A tryptophan, one residue from the end of the chain and flanked by leucine and methionine, marks the site on this target, a DUF424 domain-containing protein from Halobacteria. The binder is a nanobody, numbered sequentially rather than by an antibody scheme. Every structure and outcome here comes from a model's prediction, with nothing measured in a lab.

Target: MTDDEGTDAPADAKLLLTERETEEGLLVSVCDADVLGETFEDGELSLSVTEEFYGGDSASTEAVAASLARCDTANLVGEMAVEIAIDEGFVDEANVLDIDGTRHAQLLWM

Starting nanobody: QVQLQESGGGLVQAGGSLRLSCAASGNTSRIGFMGWYRQAPGKERELVASIVNIDRINYADSVKGRFTISRDNAKNTVYLQMNSLKPEDTAVYYCAAKLLLNLNPTPENFFGPQYWGQGTQVTVSS

Folding the sequences together gives this model.
């Protein structure tokens, strides 16, 4: 069963990427696929990973890094999504929110 | 959850000066952007000056050299020193802020500020 693949793309569908090109710039949303649709809470804070906002296309680590490098702003949820931004130097780990077993960060280039 | 309070607006003669203040309160520990926008009658709201993170400052071309934005990080307060004022600077000036984190993003708040003050009128008479 571990080698049974429905399509080649879903085998590495661990990250979801949405790009929105607007007159104000490039908006990027990234989440780990396994947090999509979840709500994370810590005291007064609540983070909902909505399909409307984060339900993008499956993407590789490389595609995510490339989108983050050229975006004007980005929202990131999940261990893998946030780690990419830290590893690329786009986000300082000190500015990452740990909430209810997941991580959240934003790239803000305004 | 963040409240912005402007002060310092008023009526001034052309060539004069005003200093606007904006104090942020509430859940402010992770503000990543603070800035000033203005809106003249019949015009769209426009960015005047901003501070992003610690030290990235931006100005609208129309105010460069005349306006200076500064921040008191300990108080989460930004200031706009407006010198050499012109009648075309007449507008309602709004303080705006955006957090480093956007837990519940929407299309409306994804690029723009998440929090706005009520505005303060600046009127420059000729």
């Amino acid at each position: 069963m571990t080698d049974d693949e429905g399509t080649d793309a879903p085998a590495d569908a661990k990250l979801l990427l949405t790009e929105r090109e607007t007159e104000e710039g490039l908006l990027v949303s990234v989440c780990d696929a396994d947090v999509l649709g979840e709500t994370f809470e810590d005291g007064e804070l609540s983070l909902s990973v909505t399909e409307e906002f984060y339900g993008g296309d499956s993407a590789s680590t490389e595609a995510v890094a490339a989108s983050l490098a050229r975006c004007d702003t980005a929202n990131l949820v999940g261990e893998m999504a946030v780690e990419i931004a830290i590893d690329e130097g786009f986000v300082d780990e000190a500015n990452v929110l740990d909430i209810d077993g997941t991580r959240h960060a934003q790239l803000l280039w305004m | 959850q963040v409240q912005l309070q402007e002060s310092g607006g008023g009526l001034v003669q052309a060539g004069g000066s005003l200093r606007l203040s904006c104090a942020a309160s509430g859940n402010t520990s992770r503000i990543g952007f603070m800035g000033w926008y203005r809106q003249a009658p019949g015009k769209e709201r426009e960015l005047v000056a901003s501070i992003v993170n610690i030290d990235r400052i931006n100005y609208a071309d129309s105010v460069k050299g005349r306006f200076t934005i500064s921040r008191d990080n300990a108080k989460n307060t930004v200031y706009l020193q407006m010198n050499s004022l012109k009648p075309e600077d007449t507008a309602v000036y709004y303080c705006a802020a955006k957090l480093l984190l956007n837990l519940n993003p929407t299309p409306e708040n994804f690029f723009g500020p998440q929090y706005w003050g009520q505005g303060t009128q600046v009127t420059v008479s000729s």

The nanobody's CDR1 and CDR2 loops meet the target's tail, L108 to M110, while CDR3 spreads across neighboring strands to the helix bearing target F53. Each variant is made from the incumbent, the best design so far.

## Variant 1: R56→G/L100→F

Binder R56 lies against target W109 and hydrogen-bonds to its backbone, while binder L100 touches target N95. Predicted affinity is far lower. The model cannot place this variant reliably, so the responsible substitution is unclear.

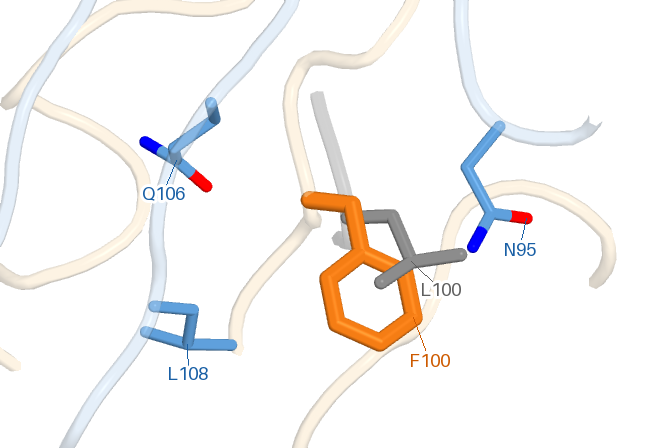
L100→F overlaid on the earlier pose near target N95, Q106 and L108, with the old side chain gray, the new orange and target residues blue. Each close-up shows one of several predicted models, with close polar atoms joined by dashes; the description keeps to bonds found in a majority of the models.

## Variant 2: R56→K/F111→M

Binder R56 contacts target W109, and F111 in CDR3 covers a patch including target T22, L27 and T73. The variant is a poorer predicted binder. Although charge and hydrophobicity are preserved, no dependable pose emerges, and the starting design remains the incumbent.

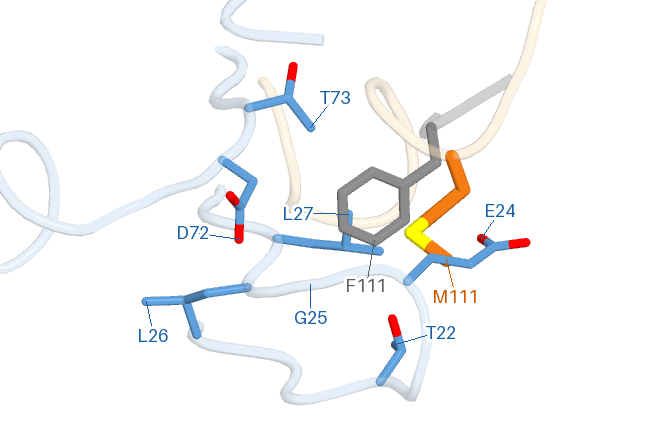
F111→M overlaid on the earlier pose near target T22, L27 and T73.

## Variant 3: V52→N/K98→R/F111→L/Q114→L

Binder V52 and K98 both rest on target L108. Binder F111 covers the patch around target T73, and Q114 has no consistent partner. Predicted affinity is far higher, making this the incumbent.

N52 now hydrogen-bonds to the backbone of target L108, and R98 to that of M110. L111 touches target E24, T73 and M110, while L114 makes no lasting contact. Nearby, binder N53 bonds to target N95 and binder I54 meets target F90. Satisfying the tail's polar backbone plausibly helps, though no substitution can be credited alone.

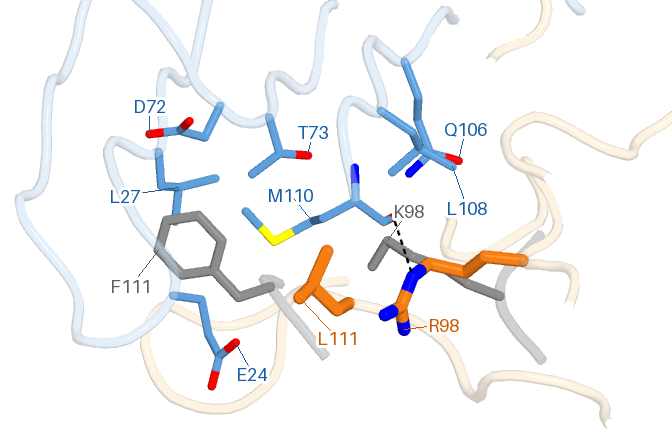
F111→L and K98→R with target E24, T73, L108 and M110.

## Variant 4: R56→V/N102→S

Binder R56 leans on target W109, and the backbone of N102 bonds to target Q106. By the model, this variant is less likely to bind. V56 still reaches W109, but S102 only grazes Q106 and binder L103 leaves target H104, suggesting a loosened CDR3.

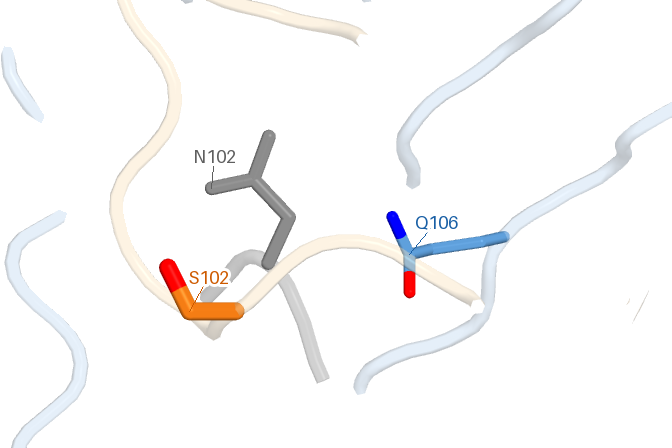
N102→S beside target Q106.

## Variant 5: N52→I/L103→W

Binder N52 bonds to the backbone of target L108, while L103 sits among target L45, L97 and H104. The result is a far poorer predicted binder. W103 keeps the same neighbors, but isoleucine's side chain cannot hydrogen-bond, and CDR2 also loses target N95 and F90. Hydrophobic contact at 52 may be a poor replacement for a polar anchor.

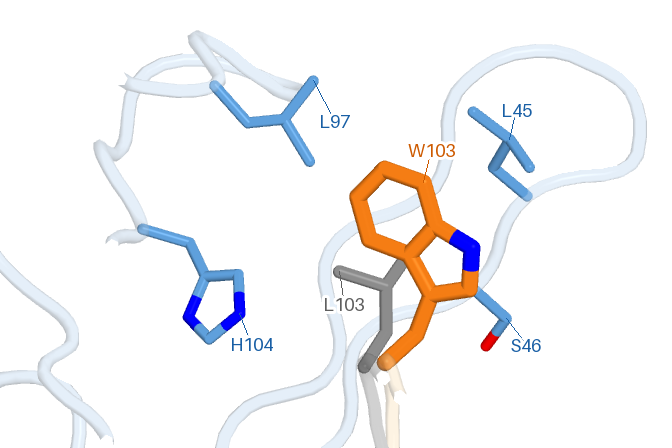
L103→W among target L45, L97 and H104.

## Variant 6: P105→H/L111→N

In CDR3, P105 rests on target F53, and L111 on target E24, T73 and M110. Predicted affinity is much lower. H105 gains a hydrogen bond to target N75, and N111 bonds to T73 and Q106, but binder N102 loses its backbone bond to Q106. The new bonds may not repay the cost of taking polar groups out of water.

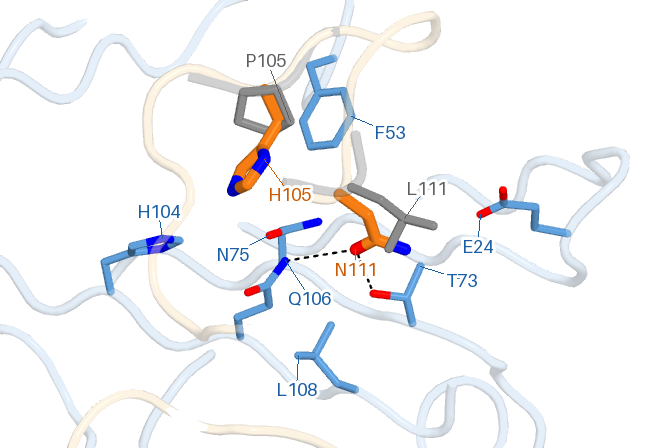
P105→H and L111→N with target F53, T73, N75 and Q106.

## Variant 7: R56→S/L100→I

Binder R56 touches target W109, and L100 spans target N95, Q106 and L108. The model finds binding far less likely. S56 stays on W109, but I100 retains only Q106, and neighboring hydrogen bonds to target N95 and Q106 disappear. Isoleucine branches close to the backbone and may distort the loop.

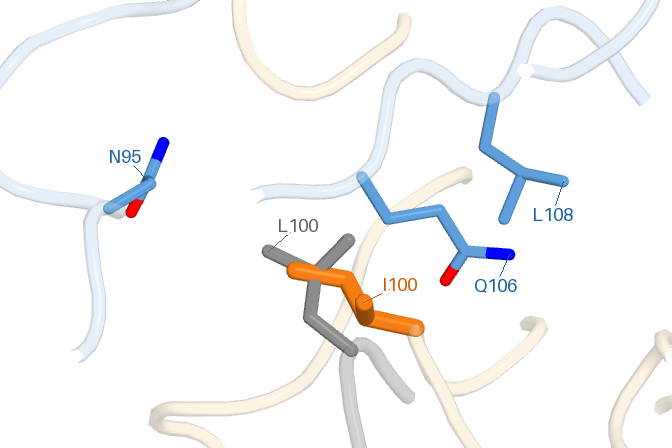
L100→I near target N95, Q106 and L108.

## Variant 8: F33→I/R56→V/N102→M/P105→Y

F33 in CDR1 covers the target's tail, while binder R56, N102 and P105 meet target W109, Q106 and F53, respectively. This combination is a much poorer predicted binder. I33 loses W109, M102 scarcely reaches Q106, and binder R98 loses its bond to target M110. Gains elsewhere, including a bond from Y105 to target N75, apparently do not compensate.

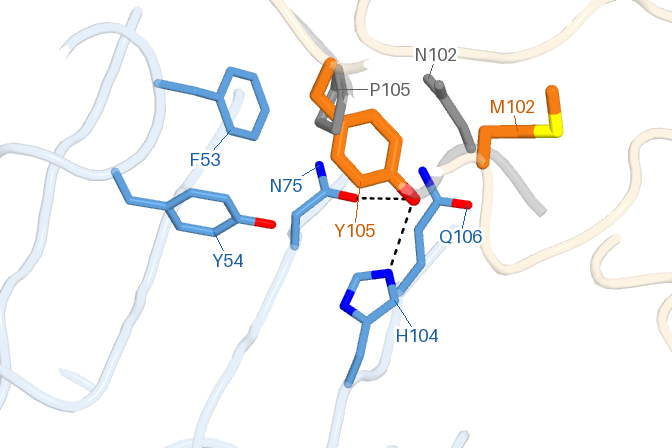
P105→Y and N102→M with target F53, N75, H104 and Q106.

## Variant 9: P105→S/P107→V

Both CDR3 prolines touch target F53, and P107 also reaches target R20 and E52. Predicted affinity is about the same, so the incumbent stays. S105 keeps F53 and V107 keeps R20. Neither proline seems essential, and position 105 may simply suit a small residue.

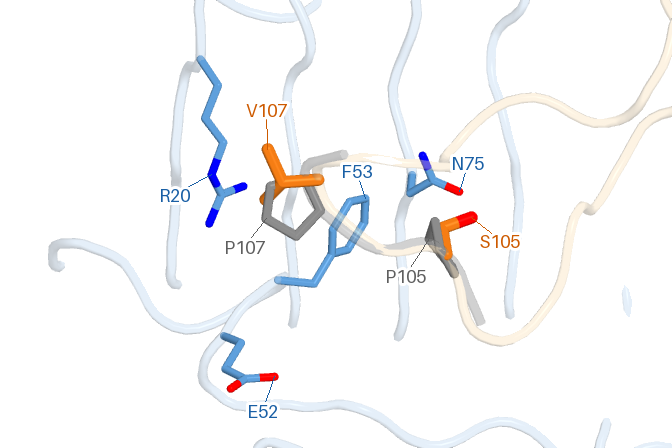
P105→S and P107→V near target R20, E52 and F53.

## Variant 10: N52→T/R98→K/N104→D/L111→N

Binder N52 and R98 bond to the backbone of the target's tail, and N104 to that of target S46 and S48. Binder L111 touches target E24, T73 and M110. By the model, the variant is far less likely to bind. Disturbing several polar anchors together may be responsible, but there is no reliable pose to confirm it.

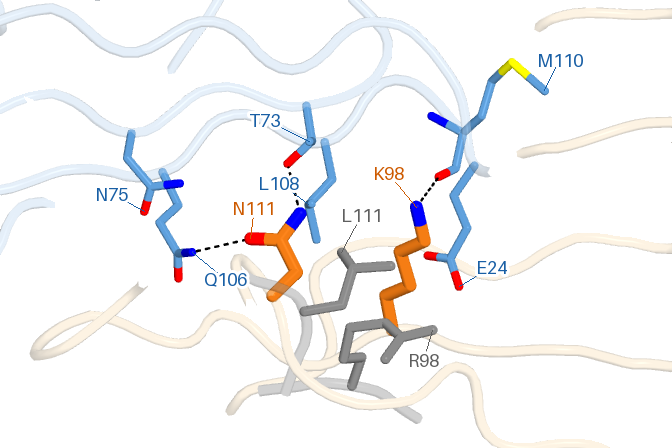
L111→N and R98→K with target T73, Q106, L108 and M110.

## Variant 11: F33→Y/L101→M

Binder F33 lies across target L108, W109 and M110, and the backbone of L101 bonds to target Q106. Predicted affinity is essentially unchanged, and neither substitution is kept. Those contacts all persist, probably because tyrosine preserves the aromatic ring and a backbone bond can survive a change of side chain.

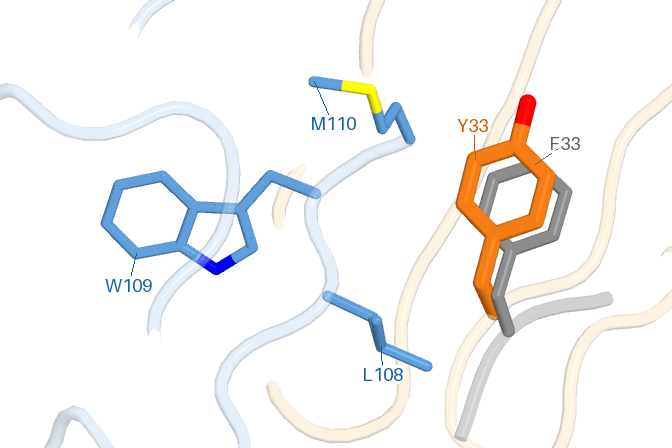
F33→Y against target L108, W109 and M110.

## Variant 12: G32→D/E108→M

G32 in CDR1 grazes target L108, while binder E108 sits near the similarly charged target E52. The pair makes a far poorer predicted binder, with no trustworthy pose. Relieving charge repulsion would ordinarily help, so a lack of room for aspartate at 32 is one possible explanation.

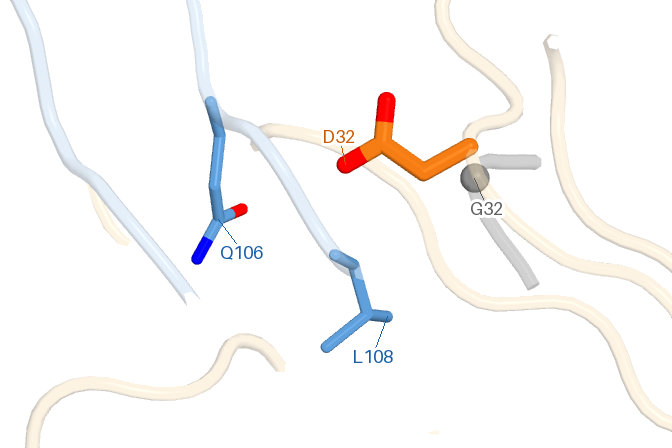
G32→D near target Q106 and L108.

## Variant 13: L99→M/L103→Y/P105→H/E108→R

In CDR3, L99 brushes target Q106 and L108, and L103 contacts target L45, L97 and H104. Binder P105 touches target F53, and E108 lies near target E52. Predicted affinity is lower. M99 changes little, H105 bonds to target N75, and R108 finds no stable partner despite its reversed charge. Y103 loses leucine's packing and binder N102 its bond to target Q106, either of which could contribute.

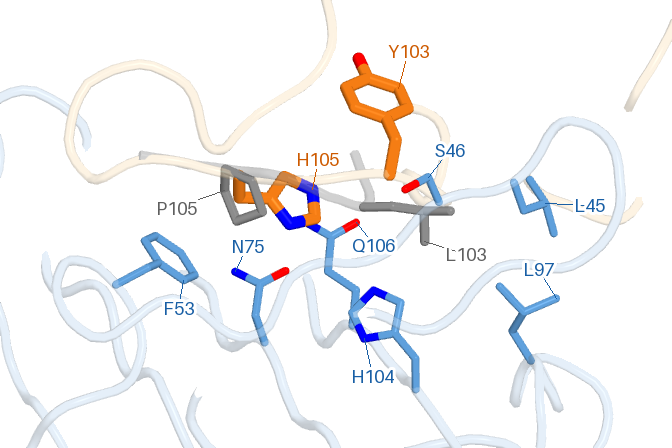
L103→Y and P105→H with target L45, S46, F53 and N75.

## Variant 14: R30→S/N52→T/D55→G/L111→F

Binder R30 and N52 bond to the target backbone at N95 and L108, respectively. Binder D55 has no regular contact, and L111 touches target E24, T73 and M110. Binding is much less likely, by the model. The pose is too uncertain to interpret, though this is another loss involving the replacement of N52.

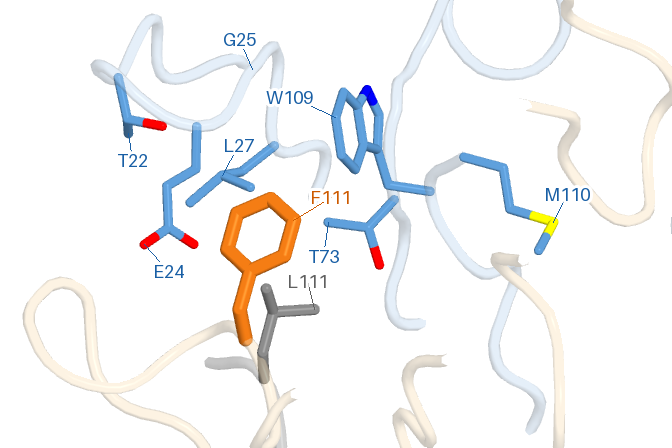
L111→F near target E24, L27, T73 and M110.

## Variant 15: R98→F/P107→Y

Binder R98 lies on target L108 and bonds to the M110 backbone, while P107 touches target R20, E52 and F53. Predicted affinity is far lower. Y107 contacts target R20, L27 and F53. F98 still meets the tail but cannot supply the hydrogen bond, and binder F33 loses target W109, suggesting that bulk alone does not replace arginine.

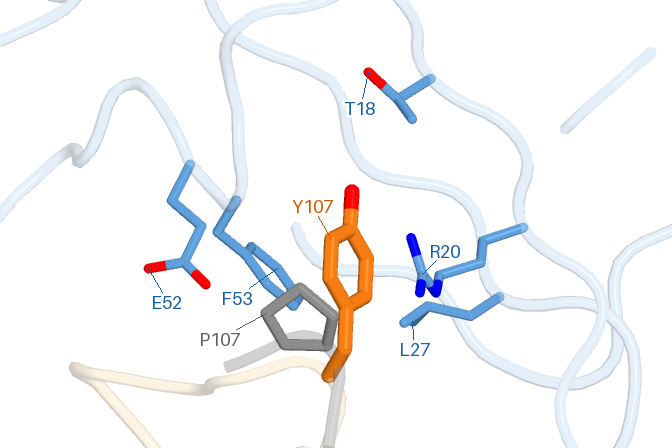
P107→Y among target R20, L27, E52 and F53.

## Variant 16: F33→L/R98→G

Binder F33 covers the target's tail, and R98 bonds to its backbone. This variant is a much poorer predicted binder. L33 misses target W109, and G98 makes only glancing contact with target L108. Shrinking both side chains probably leaves the tail poorly supported.

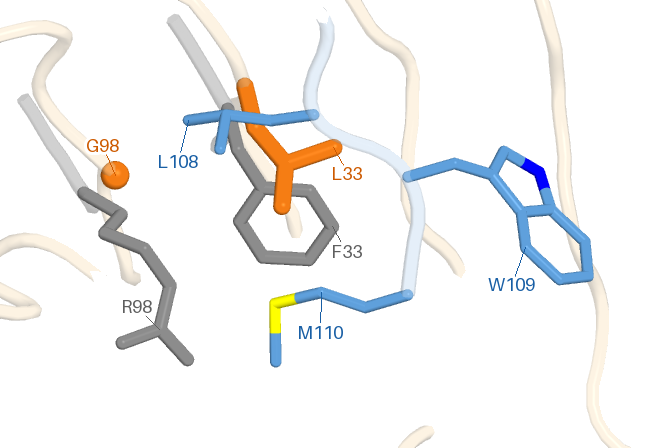
F33→L and R98→G with target L108, W109 and M110.

## Variant 17: M34→I/N102→K

M34 in CDR1 has no persistent target contact, and the backbone of binder N102 bonds to target Q106. The variant is a better predicted binder and becomes the incumbent.

I34 remains off the interface, and K102 only skims target N75 and Q106. Binder L101 gains packing against target H104, A105 and Q106, while other contacts lapse, including binder R30's bond to target N95. The loop may settle differently, but the contacts do not clearly explain the gain.

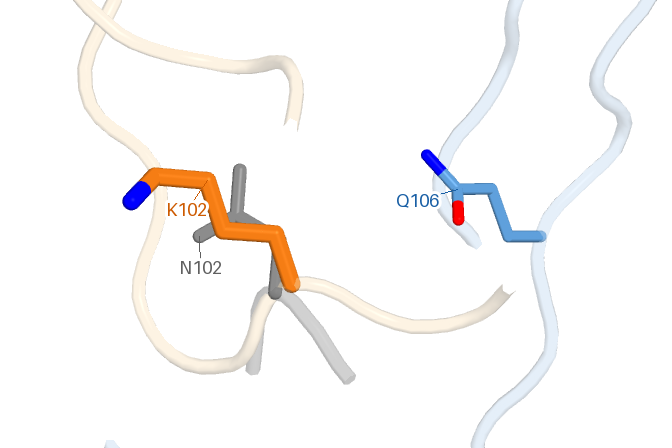
N102→K beside target Q106.

## Variant 18: R56→S/L101→W

Binder R56 rests on target W109. Binder L101 lies along target H104, A105 and Q106, with a backbone bond to Q106. Predicted affinity is higher, and both substitutions are kept.

S56 touches W109 and hydrogen-bonds to it. W101 spreads over target N95, V96, L97 and H104 and bonds to the N95 backbone, while binder K102 gains a backbone bond to target Q106. Tryptophan's broad ring and hydrogen-bond donor plausibly suit this partly polar surface, though either substitution could drive the gain. The presence of S56 here also casts suspicion on L100→I in variant 7.

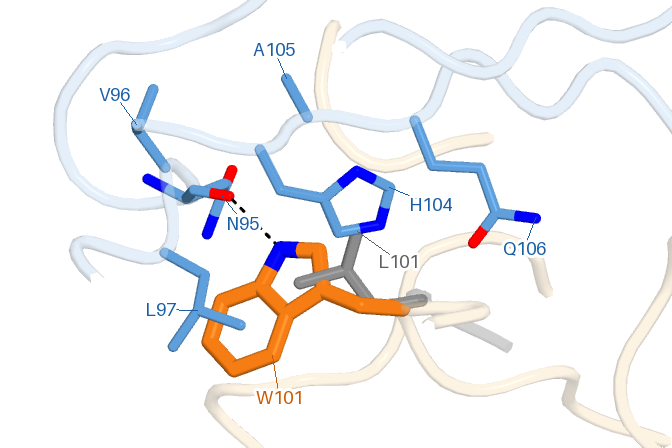
L101→W with target N95, V96, L97 and H104.

## What the predictions favor

Variant 18 is the best design overall, carrying M34→I/V52→N/R56→S/K98→R/L101→W/N102→K/F111→L/Q114→L. It is a far better predicted binder than the start, and its interface is modelled with confidence.

Final nanobody: QVQLQESGGGLVQAGGSLRLSCAASGNTSRIGFIGWYRQAPGKERELVASINNIDSINYADSVKGRFTISRDNAKNTVYLQMNSLKPEDTAVYYCAARLLWKLNPTPENFLGPLYWGQGTQVTVSS

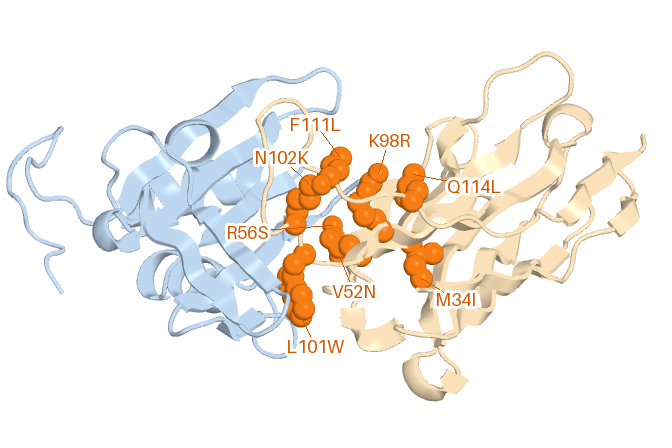
The final complex, with the target pale blue, the binder pale orange and side chains that differ from the start as orange spheres.

At the target's tail, the predictions favor hydrophobic cover combined with hydrogen bonds to the backbone. An aromatic residue at binder position 33 covers target L108 to M110, while asparagine at 52 and arginine at 98 supply the bonds. Serine at 56 can engage target W109.

Along CDR3, they favor leucines at 100, 103 and 111, tryptophan at 101, and a small residue at 105 against target F53. The best design also pairs its backbone with target Q106, retains binder N104's bonds to target S46 and S48, and keeps binder F110 against target L27, F53 and T73.

The predictions argue against replacing binder N52 or R98, removing the ring at 33, or placing aspartate at 32, a large ring at 103 or 105, or asparagine at 111. Because every variant combines substitutions, each of these preferences remains an inference.